# Fitting a nanobody to an acyl carrier protein

Let us begin with an arginine. It stands on a helix of our target, an acyl carrier protein from Burkholderia pseudomallei, and offers a binder both a long stalk to pack against and a charged tip that donates hydrogen bonds.

Here is the target: SASPAASPPQPGDAPAPARLHAYLRDKLSQVLKLPPERIETDASFASYGVDSIMAMALITALEKELGSLPKTLFFEHESIEELGEYLLERQGQERACHASNV

And here is our starting nanobody: QVKLEESGGGLVQAGGSLRLSCAASERTSNIKLAAWFRQAPGAEREFVAVIEWAGGKAYYADSVKGRFTISRDNAKVTVYLQMNNLKREDTAVYFCAVDTRSSPPGFYGTLDYWGQGTQVTVSS

Here is the predicted structure of the unmutated complex.
Amino acid sequence: SASPAASPPQPGDAPAPARLHAYLRDKLSQVLKLPPERIETDASFASYGVDSIMAMALITALEKELGSLPKTLFFEHESIEELGEYLLERQGQERACHASNV
Amino acid sequence: QVKLEESGGGLVQAGGSLRLSCAASERTSNIKLAAWFRQAPGAEREFVAVIEWAGGKAYYADSVKGRFTISRDNAKVTVYLQMNNLKREDTAVYFCAVDTRSSPPGFYGTLDYWGQGTQVTVSS
């Protein structure tokens, strides 16, 4: 699999939720034209006016860095927190398969 | 380049409190995370706390939950660690770190800028 990182998480890393929330907040900030501090991680994407066109643009941008993603991503996961949980679970499965052979 | 200066470490009795500060050298809007790590002699560096700079949401290692509080001051570009009810096992060099990258998680093993560390010693 094409994990973007060269190495698995190490004991000295910040917890993945914090990095992932910062990453997703920045992506939404760019699309919504809002400062990142005005984006709440538990608010619904719909409450920010994310429509299907914006959702597809976000999925396209995320796929460049995270690999193939469901086209229903923003329907199935309604907030940064929910989306983050999905992405962490997916990445943990990939890393478990990858890192367990070291 | 971001340079970090820690202060506030020292010797404290068990049950006591300390507040660590970490000032960044440059006012920027690109800090994404700020964190504290610690390393006891002979041990691996371990995570203590992290704060999402924009939203202020904080995460803690289980060993410090309820006793430590991370915070930040955006105007001073400073991150803090309030340490209460200190225990002998909290003795370590404490490092602050910040990350300024907008990269997908899992790409990096460490945060991109680190302080030199400040000693915290908890006596019994």

Numbering runs sequentially along each chain, not by an antibody scheme. Every structure is a prediction, and every change in binding is calculated from those structures rather than measured.

Our arginine, R19, starts out paired with the binder's D99. Further along the helix, target H21 and R25 meet binder E52, and target D26 meets binder K32. Mutations are always in the binder, and we compare each candidate with the baseline, the best design so far.

## 1. P105E and G106N

We start in CDR3, where P105E with G106N is predicted to be harmless. Position 105 leaves target Y23, and 106 loses a backbone hydrogen bond to target R95. Neither contact seems essential here, but with no gain, the baseline stays.

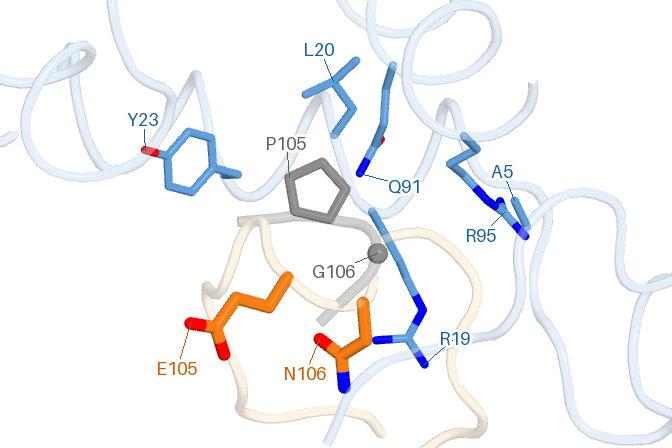
P105E and G106N near target R19, Y23 and R95, with old side chains gray, new ones orange and target residues blue. These views use one predicted model apiece and draw its polar contacts as dashes; the description keeps to bonds found in a majority of the models.

## 2. S102I and L111F

S102I and L111F, also in CDR3, are predicted to be tolerated, and are not kept. Isoleucine trades a hydrogen bond to target D26 for packing against Y23, perhaps an even exchange. Phenylalanine rests on target A14, as leucine does.

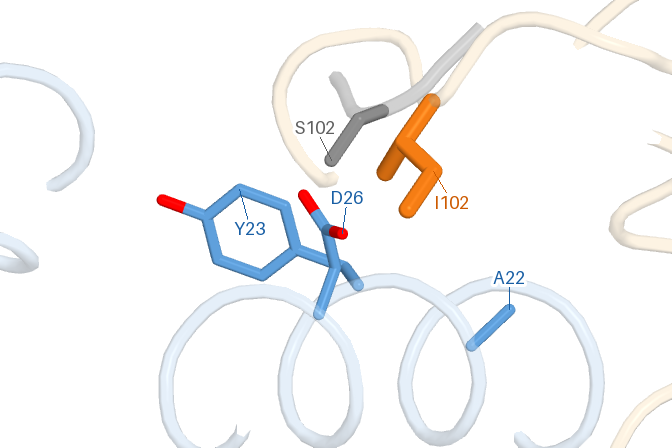
S102I beside target A22, Y23 and D26.

## 3. L33D and P104H

The calculation strongly disfavors L33D with P104H. In the baseline, L33 of CDR1 lies against target A18 and R19, and P104 against target Y23 and E65. The candidate cannot be placed reliably, so a penalty for burying polar groups is only a guess.

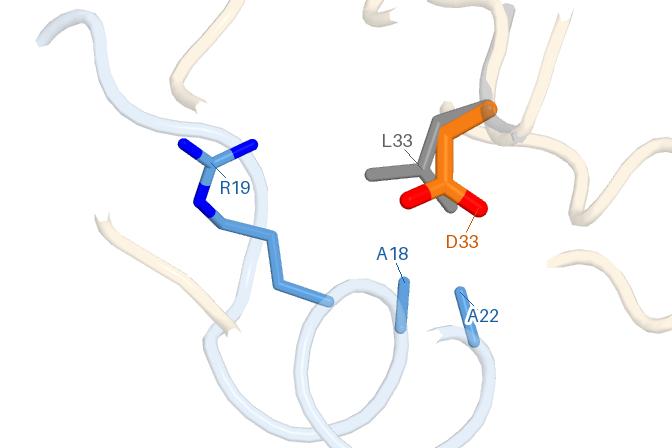
L33D, overlaid on the baseline pose, with target A18, R19 and A22.

## 4. Y108R and L111F

Y108R with L111F is predicted to be advantageous. The tyrosine only grazes target D13 and R19, whereas the long, flexible arginine reaches Q10 in the target's loop. Position 111 stays on target A14. The new contact may help, though neither mutation is tested alone. Both enter the baseline.

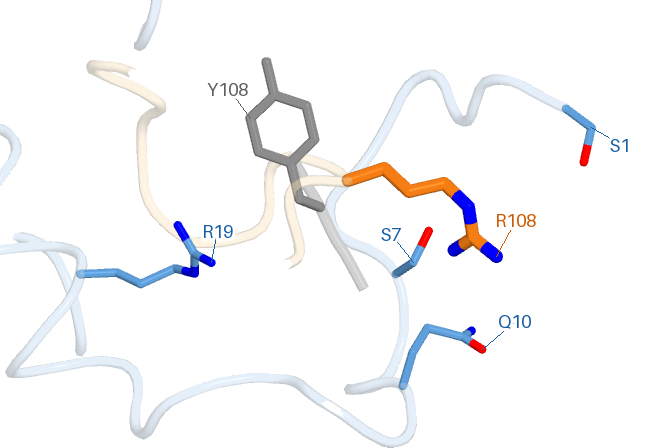
Y108R with target Q10 and R19.

## 5. S29D and L33V

In CDR1, S29D with L33V is predicted to be harmful. Position 29 has no lasting contact either way. The shorter valine keeps target A18 and R19 but no longer reaches A22, which may contribute.

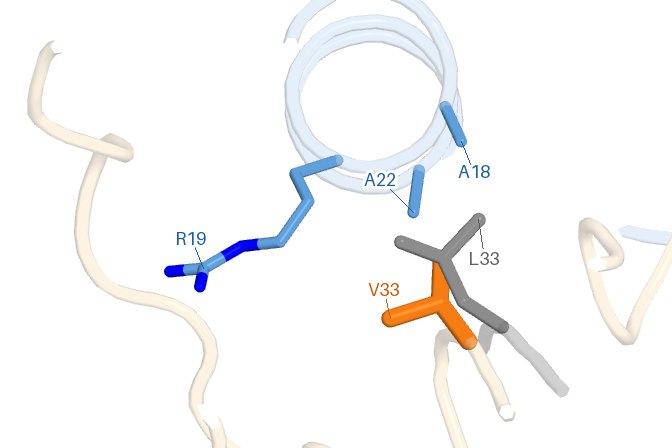
L33V against target A18, R19 and A22.

## 6. E52W, K57H and R108N

E52W, K57H and R108N together are predicted to be severely damaging. They remove the CDR2 glutamate that holds target H21 and R25, the lysine paired with target E81, and the arginine on target Q10. No trustworthy pose emerges, but lost charge pairing is a plausible cause.

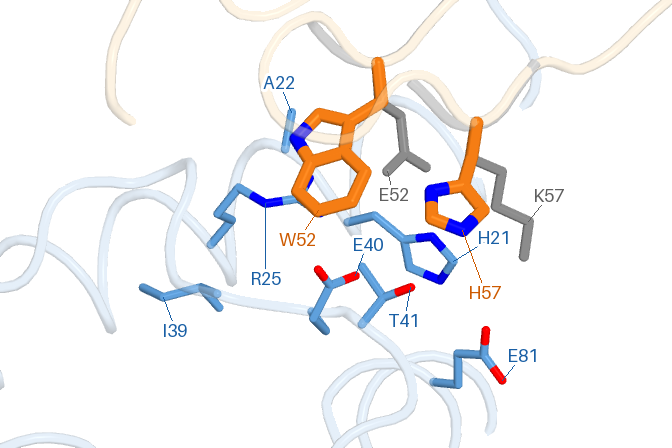
E52W and K57H, overlaid on the baseline pose, near target H21, R25 and E81.

## 7. G55V, P105V and R108Y

The calculation disfavors G55V, P105V and R108Y. V55 gains packing on target R25, P36 and E37, and position 108 moves from target Q10 to R95. But position 105 gives up target L20 and a backbone hydrogen bond to Q91, and in the shifted pose binder E52 loses target H21. The losses seem to outweigh the gains.

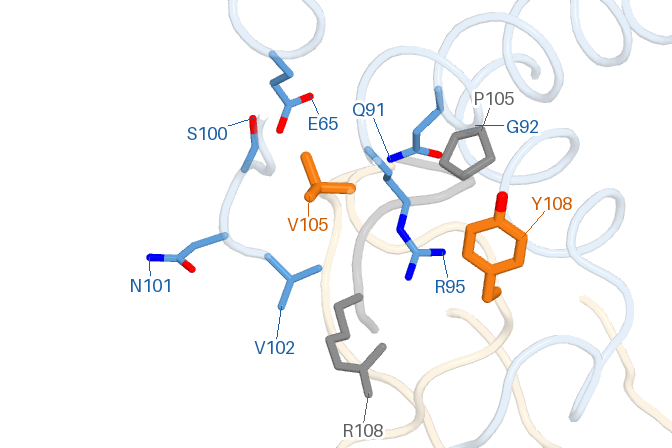
R108Y and P105V near target E65, Q91 and R95, with the old binder overlaid on the new pose.

## 8. G106Q and G109E

G106Q with G109E is predicted to be tolerated, leaving the baseline unchanged. Position 106 still only brushes target Q91. Position 109 exchanges a backbone hydrogen bond to target R19 for packing on P8 and A14, apparently at little net cost.

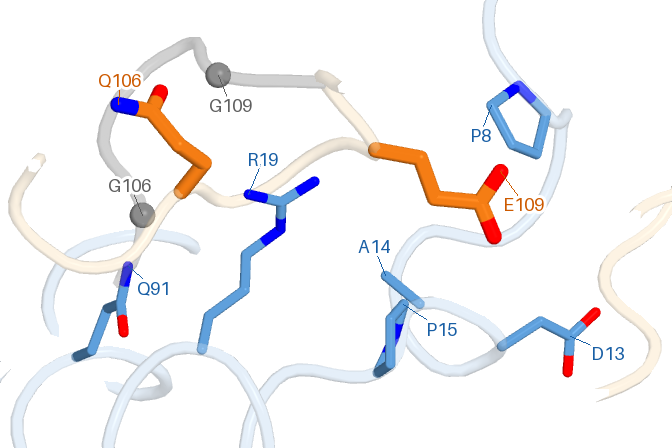
G109E and G106Q near target P8, A14, R19 and Q91, with the old binder overlaid on the new pose.

## 9. N30G and G55V

N30G with G55V is predicted to be helpful. Position 30 makes no stable contact before or after. At 55, valine supplies a side chain to lean on target R25, which glycine hardly reaches. That is the likelier explanation, though glycine at 30 could also relax CDR1. We carry both forward.

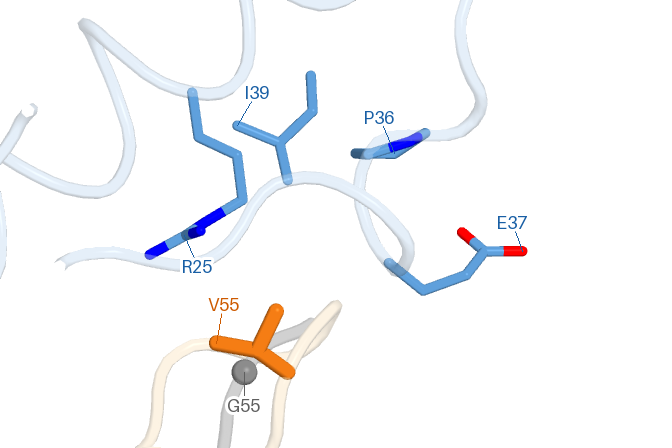
G55V among target R25, P36 and E37.

## 10. L33V and P105V

Pairing L33V with P105V is predicted to be damaging. Position 33 loses target A22. The proline nestles against target A16, R19 and L20, its backbone bonded to Q91, while valine merely skims Q91. The pose shifts, and the lost packing seems poorly repaid.

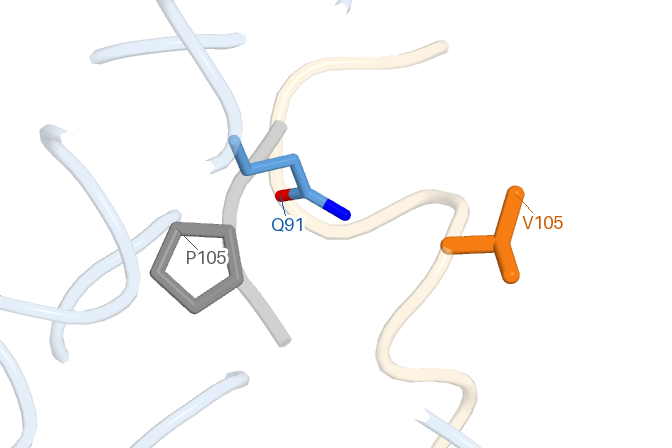
P105V by target Q91, with the old binder overlaid on the new pose.

## 11. S29D and G106N

S29D with G106N is disfavored by the calculation. Neither new residue makes a firm contact, so direct interactions explain little. Nearby, binder P104 loses target L66, and P105 loses target A16 and R19, suggesting a disturbed CDR3.

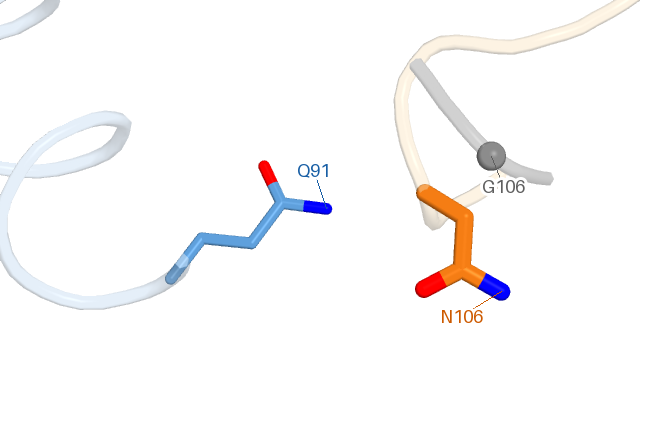
G106N near target Q91.

## 12. K57S, P105V and G106N

K57S, P105V and G106N are predicted to be very harmful together. Position 57 loses a faint touch on target T41, the proline's packing goes, and N106 only grazes target R19 and Q91. Binder S102 also lets go of target D26. New packing by binder F107 apparently cannot compensate.

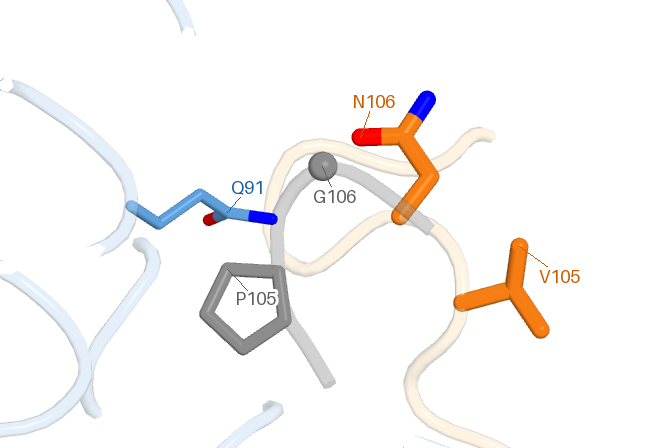
P105V and G106N by target Q91, with the old binder overlaid on the new pose.

## 13. S29D and L33V

On the present baseline, S29D with L33V is strongly disfavored. As in candidate 5, D29 finds no steady partner and V33 misses target A22. This time the pose also shifts, which may account for the larger penalty.

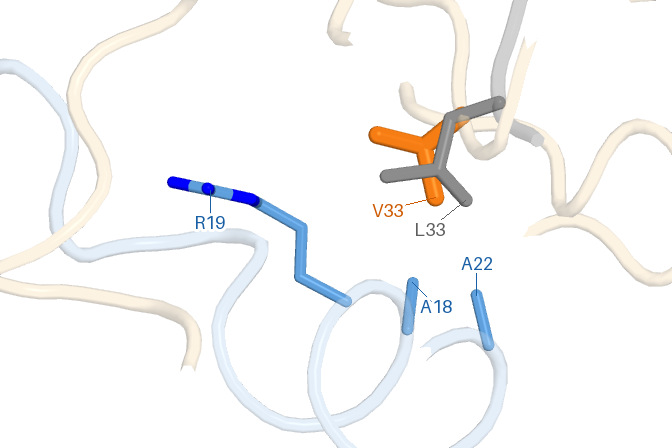
L33V beside target A18, R19 and A22.

## 14. L33V, S103T and G106N

L33V, S103T and G106N are predicted to be harmless, and the baseline holds. The pose shifts, V33 loses target A22, and N106 makes only glancing contacts. Threonine packs against target Y23 and E65, where serine scarcely engages, possibly offsetting the loss.

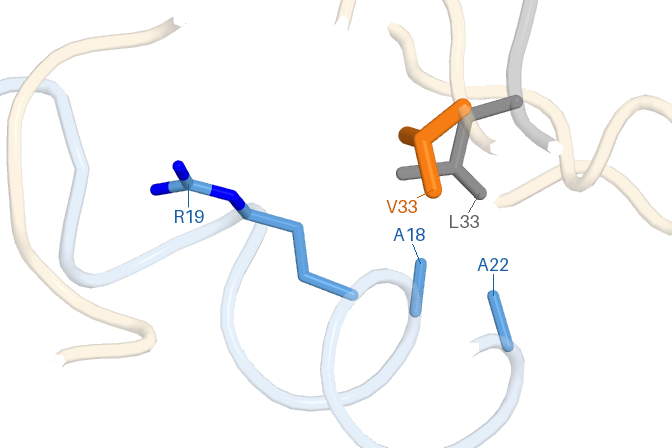
L33V with target A18, R19 and A22.

## 15. L33V, P105V and G106N

The calculation favors L33V, P105V and G106N, and all three join the baseline. In a shifted pose, V33 sits on target A18 and R19 rather than R19 and A22, and V105 surrenders the proline's contacts. Position 106, previously unengaged, now makes a backbone hydrogen bond to target R19.

Notice that this is candidate 10 plus G106N. Here asparagine turns a predicted loss into a gain, perhaps through that bond, which it forms in none of the earlier candidates. Its value seems to depend on its companions.

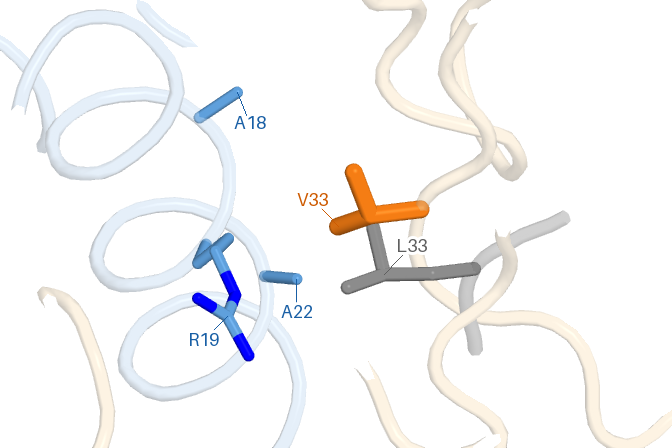
L33V facing target A18, R19 and A22.

## 16. E52S, Y59F and T110I

E52S, Y59F and T110I are predicted to be highly damaging. In the baseline, E52 bonds to target H21, R25 and T41, Y59 to target H21, and T110, through a backbone hydrogen bond, to target R19. We have no dependable new pose, but removing both the carboxylate and the tyrosine hydroxyl plausibly strands H21.

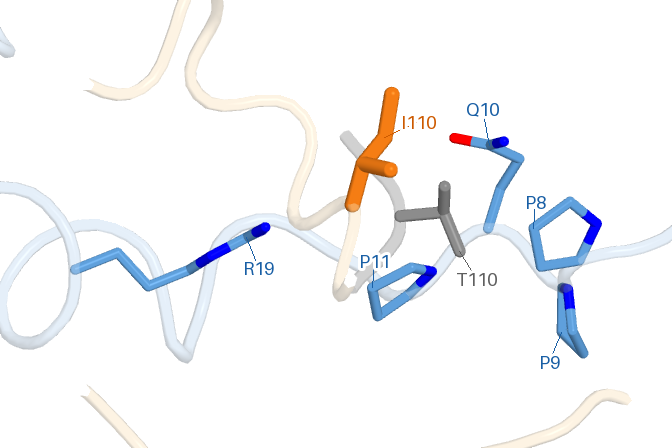
T110I, overlaid on the baseline pose, near target P9, Q10, P11 and R19.

## 17. A54F, Y59D and T110I

A54F, Y59D and T110I are heavily disfavored by the calculation. Phenylalanine may crowd the spot where alanine meets target P36, and aspartate lacks the ring and reach that Y59 brings to target A18 and H21. With the pose uncertain and T110I present again, we cannot apportion blame.

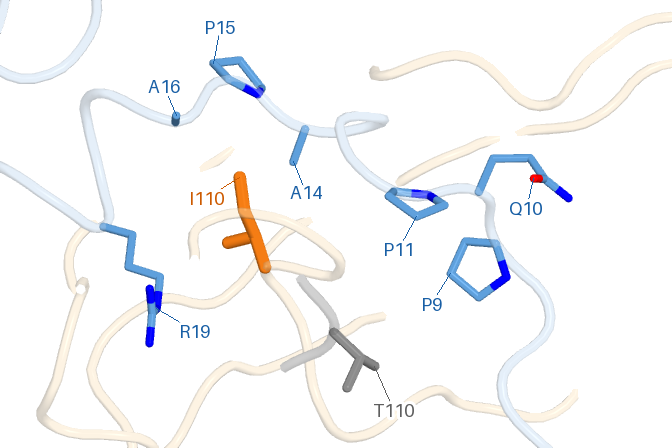
T110I near target P11, A14, P15 and R19.

## What this target wants

The best design is candidate 15, carrying N30G, L33V, G55V, P105V, G106N, Y108R and L111F. The calculation strongly favors it over the start, and its interface is predicted with confidence.

Its sequence is: QVKLEESGGGLVQAGGSLRLSCAASERTSGIKVAAWFRQAPGAEREFVAVIEWAVGKAYYADSVKGRFTISRDNAKVTVYLQMNNLKREDTAVYFCAVDTRSSPVNFRGTFDYWGQGTQVTVSS

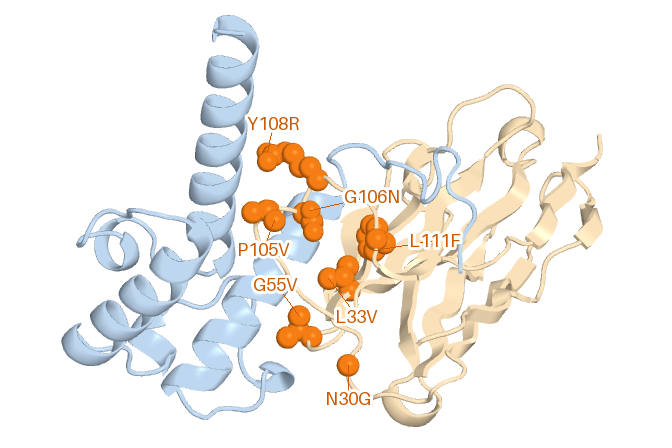
The final complex, with the target pale blue, the binder pale orange and side chains that differ from the start as orange spheres.

So we return to the target's R19. The predictions favor surrounding it with an acid at binder position 99, backbone hydrogen bonds involving 106, 107, 109 and 110, and nonpolar packing from V33, F107 and F111. Along the helix, they favor glutamate at 52 and tyrosine at 59 for target H21, with valine at 55 against target R25. The best design also keeps lysine at 32 for target D26 and proline at 104 on target Y23, while arginine at 108 pairs with target D13.

They disfavor combinations that strip the polar groups from 52 and 59 or put aspartate at 29, 33 or 59. And they favor the valines at 33 and 105 only in company with asparagine at 106, so those three are best treated as a set.